# Reading the interface of a minibinder against a bacterial metal-binding protein

A phenylalanine on a strand of the target, a metal-binding protein from Pseudomonadota, offers its ring to two helices of a 67-residue minibinder. Nearby, a target helix presents two arginines.

Target sequence: MNARAIFLSAAVSVLSATAAAAQTVAVFKDAGCGCCGGWIAHMQQNGFSVDAANVEPERMQQVKSRAGISSDIASCHTAFVEGYFVEGHVPAEDVERLISQRPDAAGLAAPGMPLGSPGMEGSGAQRYQVLLVLKDGTTEVFAVH

Starting binder sequence: SVENMSLDELFDLFVDTILSGNNSNENVKIIMDLKRAIDEVDKSGDPKMLEELKSKYGSIIRKYLSQ

Predicted complex (target, then binder):
């Protein structure tokens, strides 16, 4: 008896092939940002493709200003995925939920460099929020960690 | 038009384009390549390099402006 093995393998192979084409995250950072490198590695370990580029401080400020990223939510690096900004050390699970839900928003932010966030692991953990940043610049809590 | 764009305007276009959501993996590569070309012009400060960038990327820049 053999019919069971034939049909299971066909169905499973279709689902695995749709591992949602590794979404490319464009990352802008200072050349010397070590914690940015840790965040990039976290994103890659969680199924994202990353294209990272160093940006001089004046151009970084231009990126943040143009994207609507105010100093209150700013972090050490700025990333973009699927037309959203991702500011700072946002966990990959929150980025995945963002692009799955596709809210009418500008992006996500984890302001500063919260201890224990991805790329900031070695110093103990603090509780921190990931904010949904709306297109008018107001924020909502998107996740708590 | 492309011919009259400043380097700052090209960088703004780059940011607007990456934010547009039309970003297949191939498009992100093209957008990031344009960003890197802008960086080389910015670093050099050479007006001839700006005109070379506009010549090389002109069709891509026009495409992004029409979006």

All structures and outcomes here are computed, not measured in an experiment. Each trial makes replacements in the working design, the best binder so far, and is judged against it.

## Trial 1

Problem: Binder I18 packs against target A26 and F80, binder L19 against target A67 and F80, and binder N25 hydrogen-bonds to target A22 and T24. Categorise I18F/L19A/N25D: predicted to enhance affinity, reduce it or leave it unchanged.

Solution: Predicted to reduce it, so the starting design stays. F18 adds target F28, but A19 loses target F80, and D25 trades its hydrogen bonds for a place near the like-charged target E82. This trial alone cannot apportion the blame.

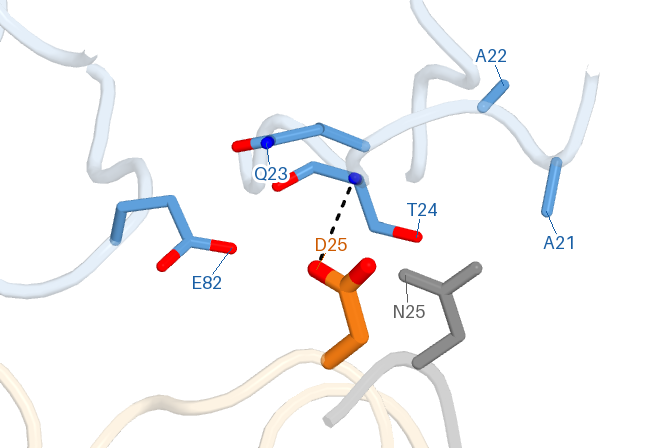
N25D, with the old side chain in gray, the new one in orange, and target residues including A22, T24 and E82 in blue. Throughout, dashed lines are the polar contacts of just the one model drawn; the text goes by what most predictions agree on, which may be fewer bonds.

## Trial 2

Problem: Binder I18, on helix 1, rests against target A26 and F80. Does I18Y reduce predicted binding?

Solution: Yes, it does. Tyrosine keeps both contacts and hydrogen-bonds to both backbones, but binder N25 and M32 each lose a contact. Accommodating the hydroxyl may disturb its neighbours.

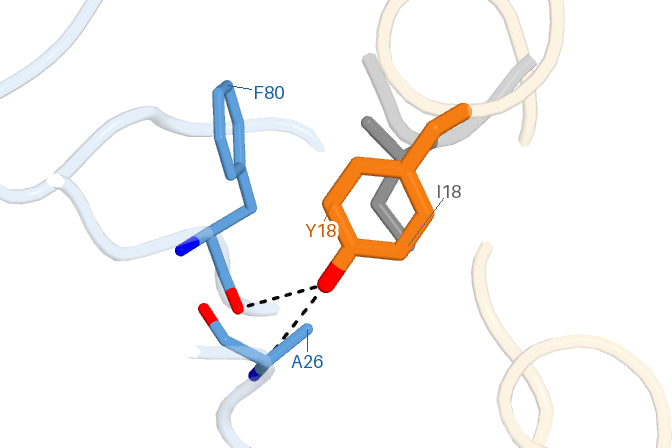
I18Y beside target A26 and F80.

## Trial 3

Problem: Binder R36, on helix 2, forms a salt bridge with target D51. Should R36K go into affinity maturation?

Solution: No; it is predicted to undermine binding. Lysine keeps the charge but hardly reaches target D51. The shorter side chain probably gives up the bridge with nothing to compensate.

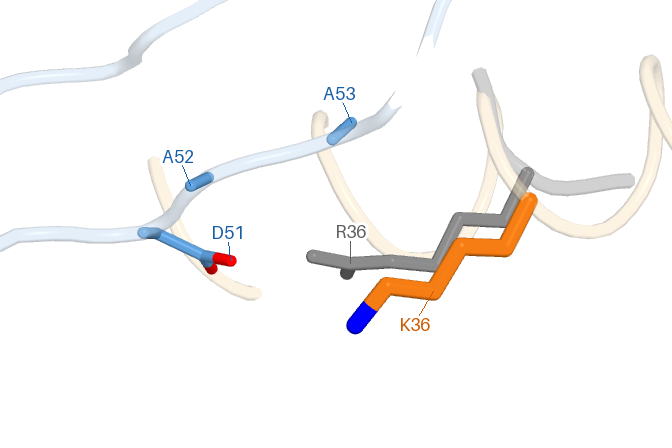
R36K with target D51, A52 and A53.

## Trial 4

Problem: Binder F11, on helix 1, lies across target R59, Q62 and V63. Categorise the expected effect of F11K: affinity-enhancing, affinity-reducing or affinity-neutral.

Solution: Strongly affinity-reducing in the prediction. Lysine puts a positive charge beside target R59, which loses its salt bridges to binder D8 and D42, though it gains one to binder D12. Repulsion and lost packing probably both contribute.

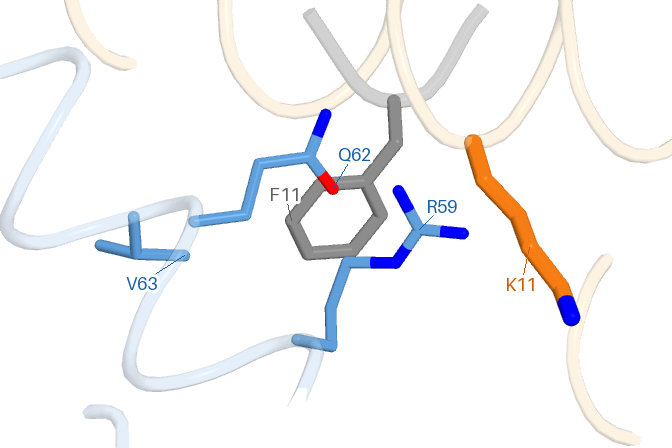
F11K facing target R59, Q62 and V63.

## Trial 5

Problem: Binder I60, on helix 3, has no lasting contact with the target. Does I60V reduce binding?

Solution: No, predicted binding holds. Valine also stays clear of the target, which likely explains the indifference. The working design keeps I60.

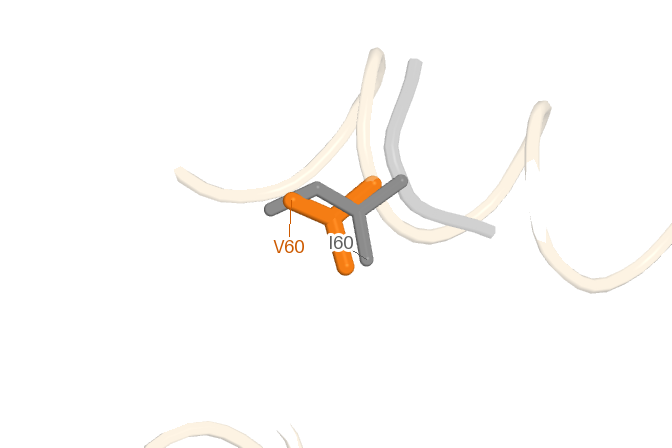
I60V, with no target residue near enough to draw.

## Trial 6

Problem: Binder L19 touches target A67 and F80, binder M32 covers target A26, F28 and D51, and binder R36 pairs with that aspartate. Should L19H/M32L/R36H go forward?

Solution: Optional; computed binding is about the same, and the set is not adopted. H19 keeps leucine's partners, L32 retains only target D51, and H36 loses the salt bridge. Binder D16 gains packing with target R66, but the contacts do not explain why the losses are tolerated.

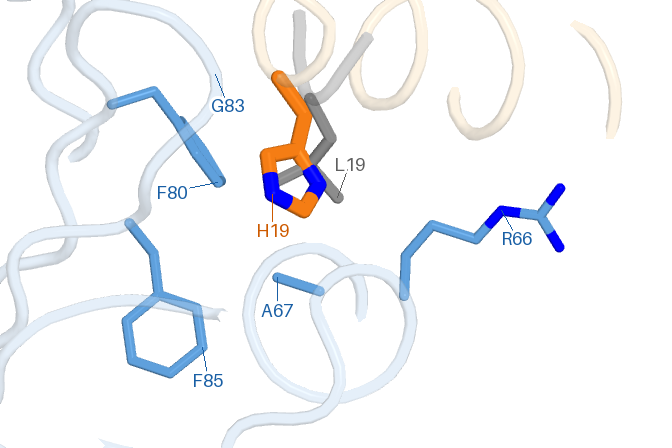
L19H among target residues including A67, F80 and F85.

## Trial 7

Problem: Binder D12 and D16, on helix 1, both form salt bridges with target R66, and D12 hydrogen-bonds to target Q62. Is D12Y/D16E expected to be affinity-enhancing, affinity-reducing or affinity-neutral?

Solution: Affinity-reducing, as modelled. E16 keeps its bridge. Y12 hydrogen-bonds to target R66 but loses the charge pairing and the bond to target Q62, a plausible cause, although neither replacement is tested alone.

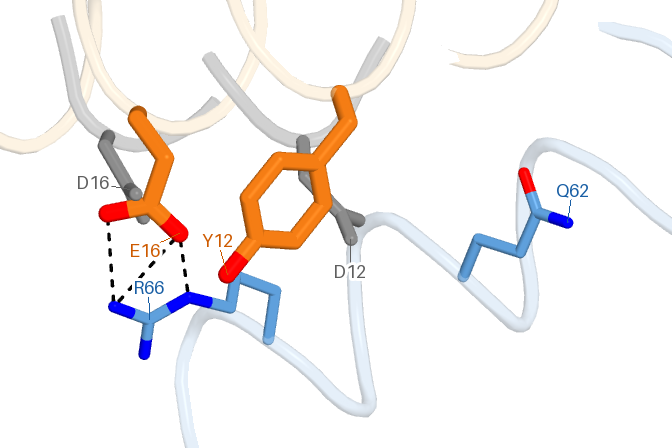
D12Y/D16E with target Q62 and R66.

## Trial 8

Problem: On helix 1, binder L7 grazes target R59 and binder F14 leans on target F28. Does L7Y/F14R reduce binding?

Solution: Yes, predicted binding falls sharply. Y7 makes no stable contact, R14 leaves target F28 for a salt bridge with target D51, and the binder shifts. A charge may suit this nonpolar spot poorly, but the tyrosine could also be responsible.

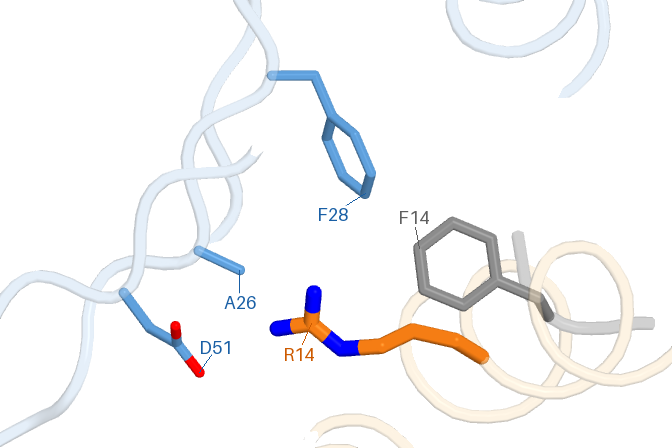
F14R near target A26, F28 and D51.

## Trial 9

Problem: Binder I18 contacts target A26 and F80, while binder N25, on helix 2, hydrogen-bonds to target A22 and T24. Should I18F/N25D go into affinity maturation?

Solution: Yes; it is predicted to boost binding greatly, and it gives the new working design. The binder settles differently: D25 hydrogen-bonds to the backbone of target E82, binder F11 reaches target V55, and binder D12 pairs with target R59. F18 has no persistent contact, so its share is unclear. Trial 1 differs only by L19A, suggesting that position 19 needs more bulk than alanine offers.

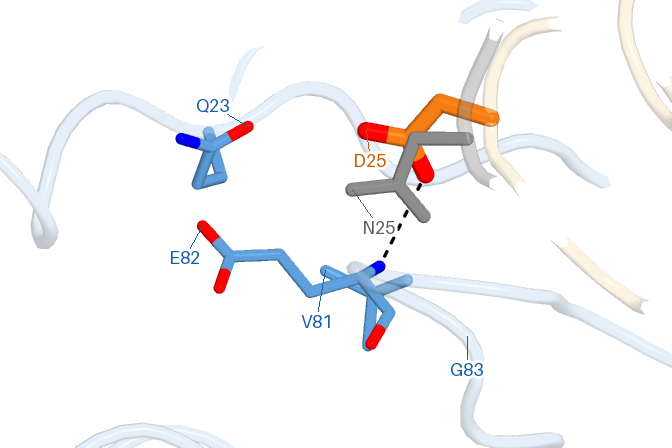
N25D, with the old binder laid onto the new pose, near target Q23, V81, E82 and G83.

## Trial 10

Problem: On helix 2, binder I31 now touches target F28. Binder K35 bonds to the backbone of target N54, lies against target V55 and pairs with target E56. Categorise I31R/K35D: predicted to enhance affinity, reduce it or leave it unchanged.

Solution: Predicted to reduce it greatly. The binder moves, R31 finds no regular partner, and D35 sits against target F28. Losing a nonpolar contact and reversing the charge that faced target E56 could both be costly.

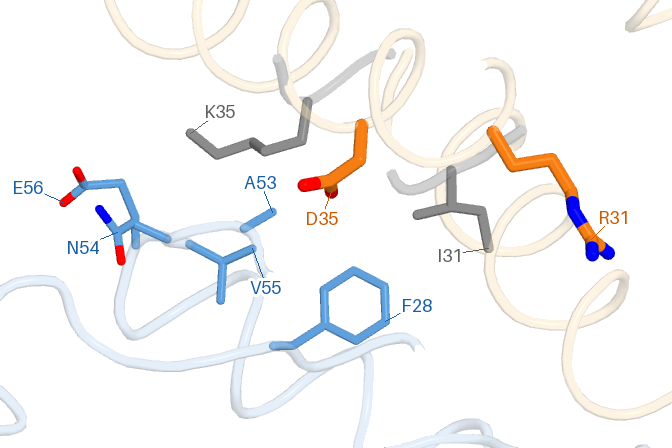
I31R/K35D with target residues including F28, N54 and E56.

## Trial 11

Problem: Binder S20, on helix 1, only brushes target R66. Does S20K reduce binding?

Solution: No, modelled binding holds, and S20 stays. Lysine likewise skims target R66, so this position is probably too peripheral for its charge to matter much.

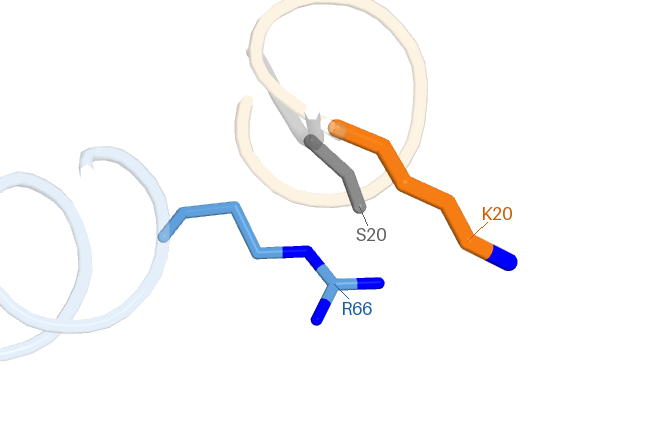
S20K beside target R66.

## Trial 12

Problem: Binder N23, in a loop, touches target F80 and G83; binder N27, on helix 2, has no consistent partner; binder K35 engages target N54, V55 and E56. Should N23T/N27D/K35Y go forward?

Solution: Yes; it is expected to boost binding, and all three enter the working design. T23 and D27 make no lasting contacts, while Y35 spreads over target F28, A53 and V55. The binder shifts, restoring the bond from its D12 to target Q62. Aromatic packing is a plausible benefit, though this trial does not isolate it.

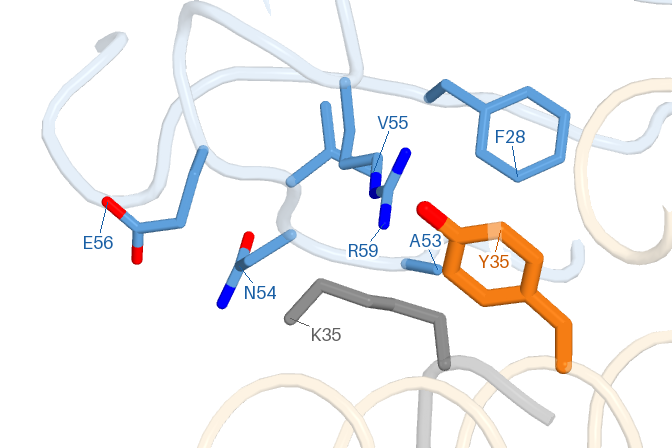
K35Y with target residues including F28, A53, V55 and E56.

## Trial 13

Problem: Binder Y35 covers target F28, A53 and V55. Categorise the expected effect of Y35K: affinity-enhancing, affinity-reducing or affinity-neutral.

Solution: Affinity-reducing in the prediction, so Y35 stays. Lysine keeps target A53 and V55 and bonds to the backbone of target N54, but loses target F28 as the pose changes. This reversal shows that tyrosine itself contributes, probably through ring-to-ring packing.

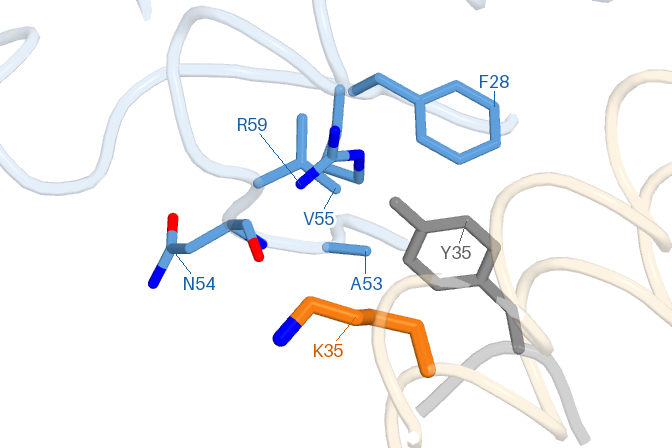
Y35K with target residues including F28, A53, N54 and V55.

## Trial 14

Problem: On helix 1, binder D8 forms a salt bridge with target R59, and binder L19 nestles among target A67, F80, Y84 and F85. Does D8T/L19F reduce binding?

Solution: Yes, the predicted loss is large. T8 offers target R59 only a hydrogen bond, F19 loses target Y84, and binder V15 comes away from target V63, A67 and F80. The missing charge, a ring that props the helix away, or both could be responsible.

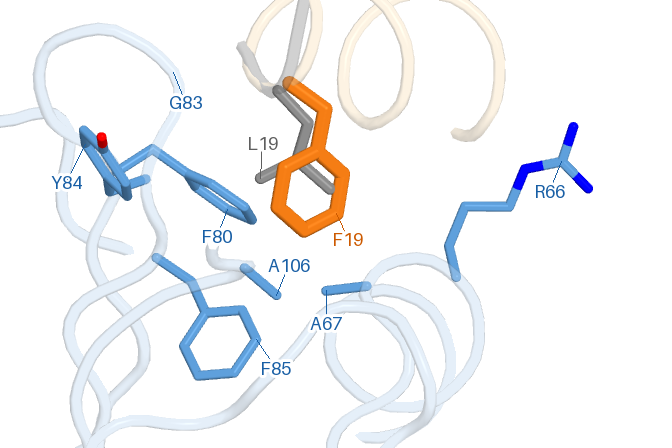
L19F among target residues including A67, F80, Y84 and F85.

## Trial 15

Problem: Binder V15, on helix 1, fits against target V63, R66, A67 and F80; binder K43, on helix 2, touches target E56. Should V15Q/K43R go into affinity maturation?

Solution: Optional; predicted binding seems unaffected, and the working design stands. Q15 keeps only target V63, and R43 still touches target E56. Added packing by binder F11 and M32 may offset the loss.

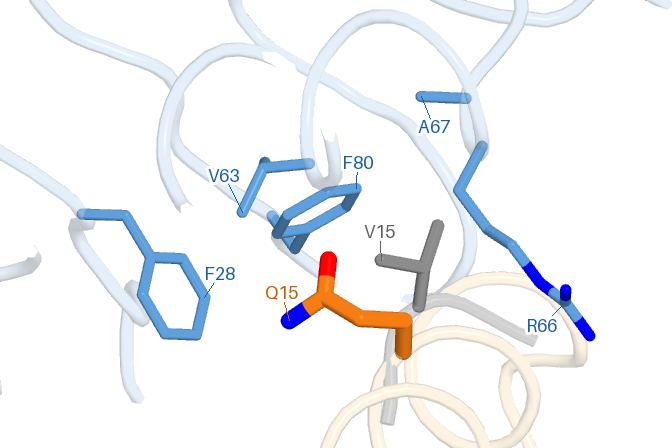
V15Q with target F28, V63, R66, A67 and F80.

## Trial 16

Problem: Binder F14, on helix 1, no longer holds a target contact. Is F14I expected to be affinity-enhancing, affinity-reducing or affinity-neutral?

Solution: Affinity-enhancing, as computed, and it is adopted. Isoleucine only grazes target F28, but binder Y35 gains a hydrogen bond to the backbone of target N54, and binder D25 is no longer close to the like-charged target E82. The benefit seems indirect: a smaller nonpolar side chain may let its neighbours settle.

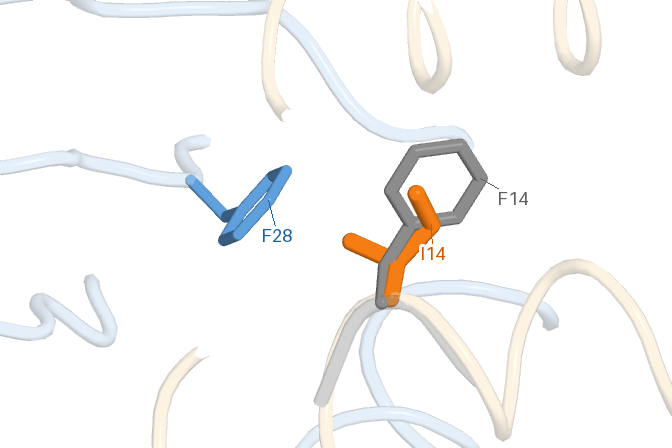
F14I beside target F28.

## What this target wants from a binder

The best design carries F14I/I18F/N23T/N25D/N27D/K35Y. It is predicted to bind far better than the start, with a confidently modelled interface.

Final binder sequence: SVENMSLDELFDLIVDTFLSGNTSDEDVKIIMDLYRAIDEVDKSGDPKMLEELKSKYGSIIRKYLSQ

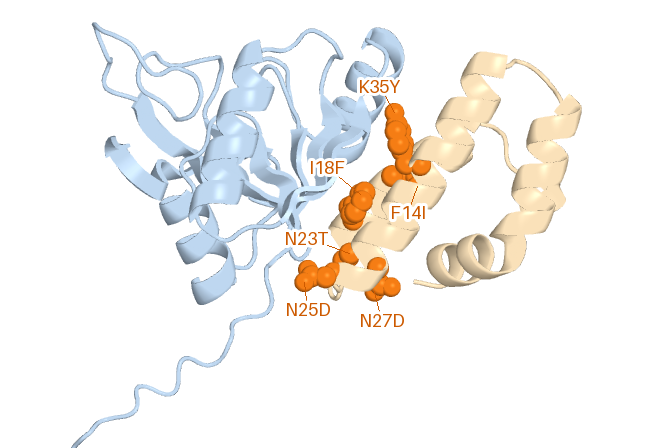
The final complex, with the target in pale blue, the binder in pale orange and side chains that differ from the start as orange spheres.

The predictions favour a nonpolar centre built from helices 1 and 2. Binder V15, F18 and L19 gather around target F80, while binder F18, M32 and Y35 surround target F28. Tyrosine is preferred to lysine at binder position 35, and isoleucine to phenylalanine at 14. Leucine suits 19, although histidine is tolerated in combination. Binder F18 and D25 are favoured as a pair, with D25 ending up hydrogen-bonded to target T24.

Around that centre, the predictions favour complementary charges: binder D8 and D42 for target R59, binder D12 and D16 for target R66, binder R36 for target D51, and binder K43 for target E56. Binder F11 supplies an uncharged ring against target R59.

In the binder, they argue against lysine at 11 or 36, tyrosine at 18 and alanine at 19. On the weaker evidence of combined replacements, they also discourage adding charge at 14 or 31, placing an acid at 35, enlarging 19 to phenylalanine, and removing the acids at 8 and 12 that face the target's arginines.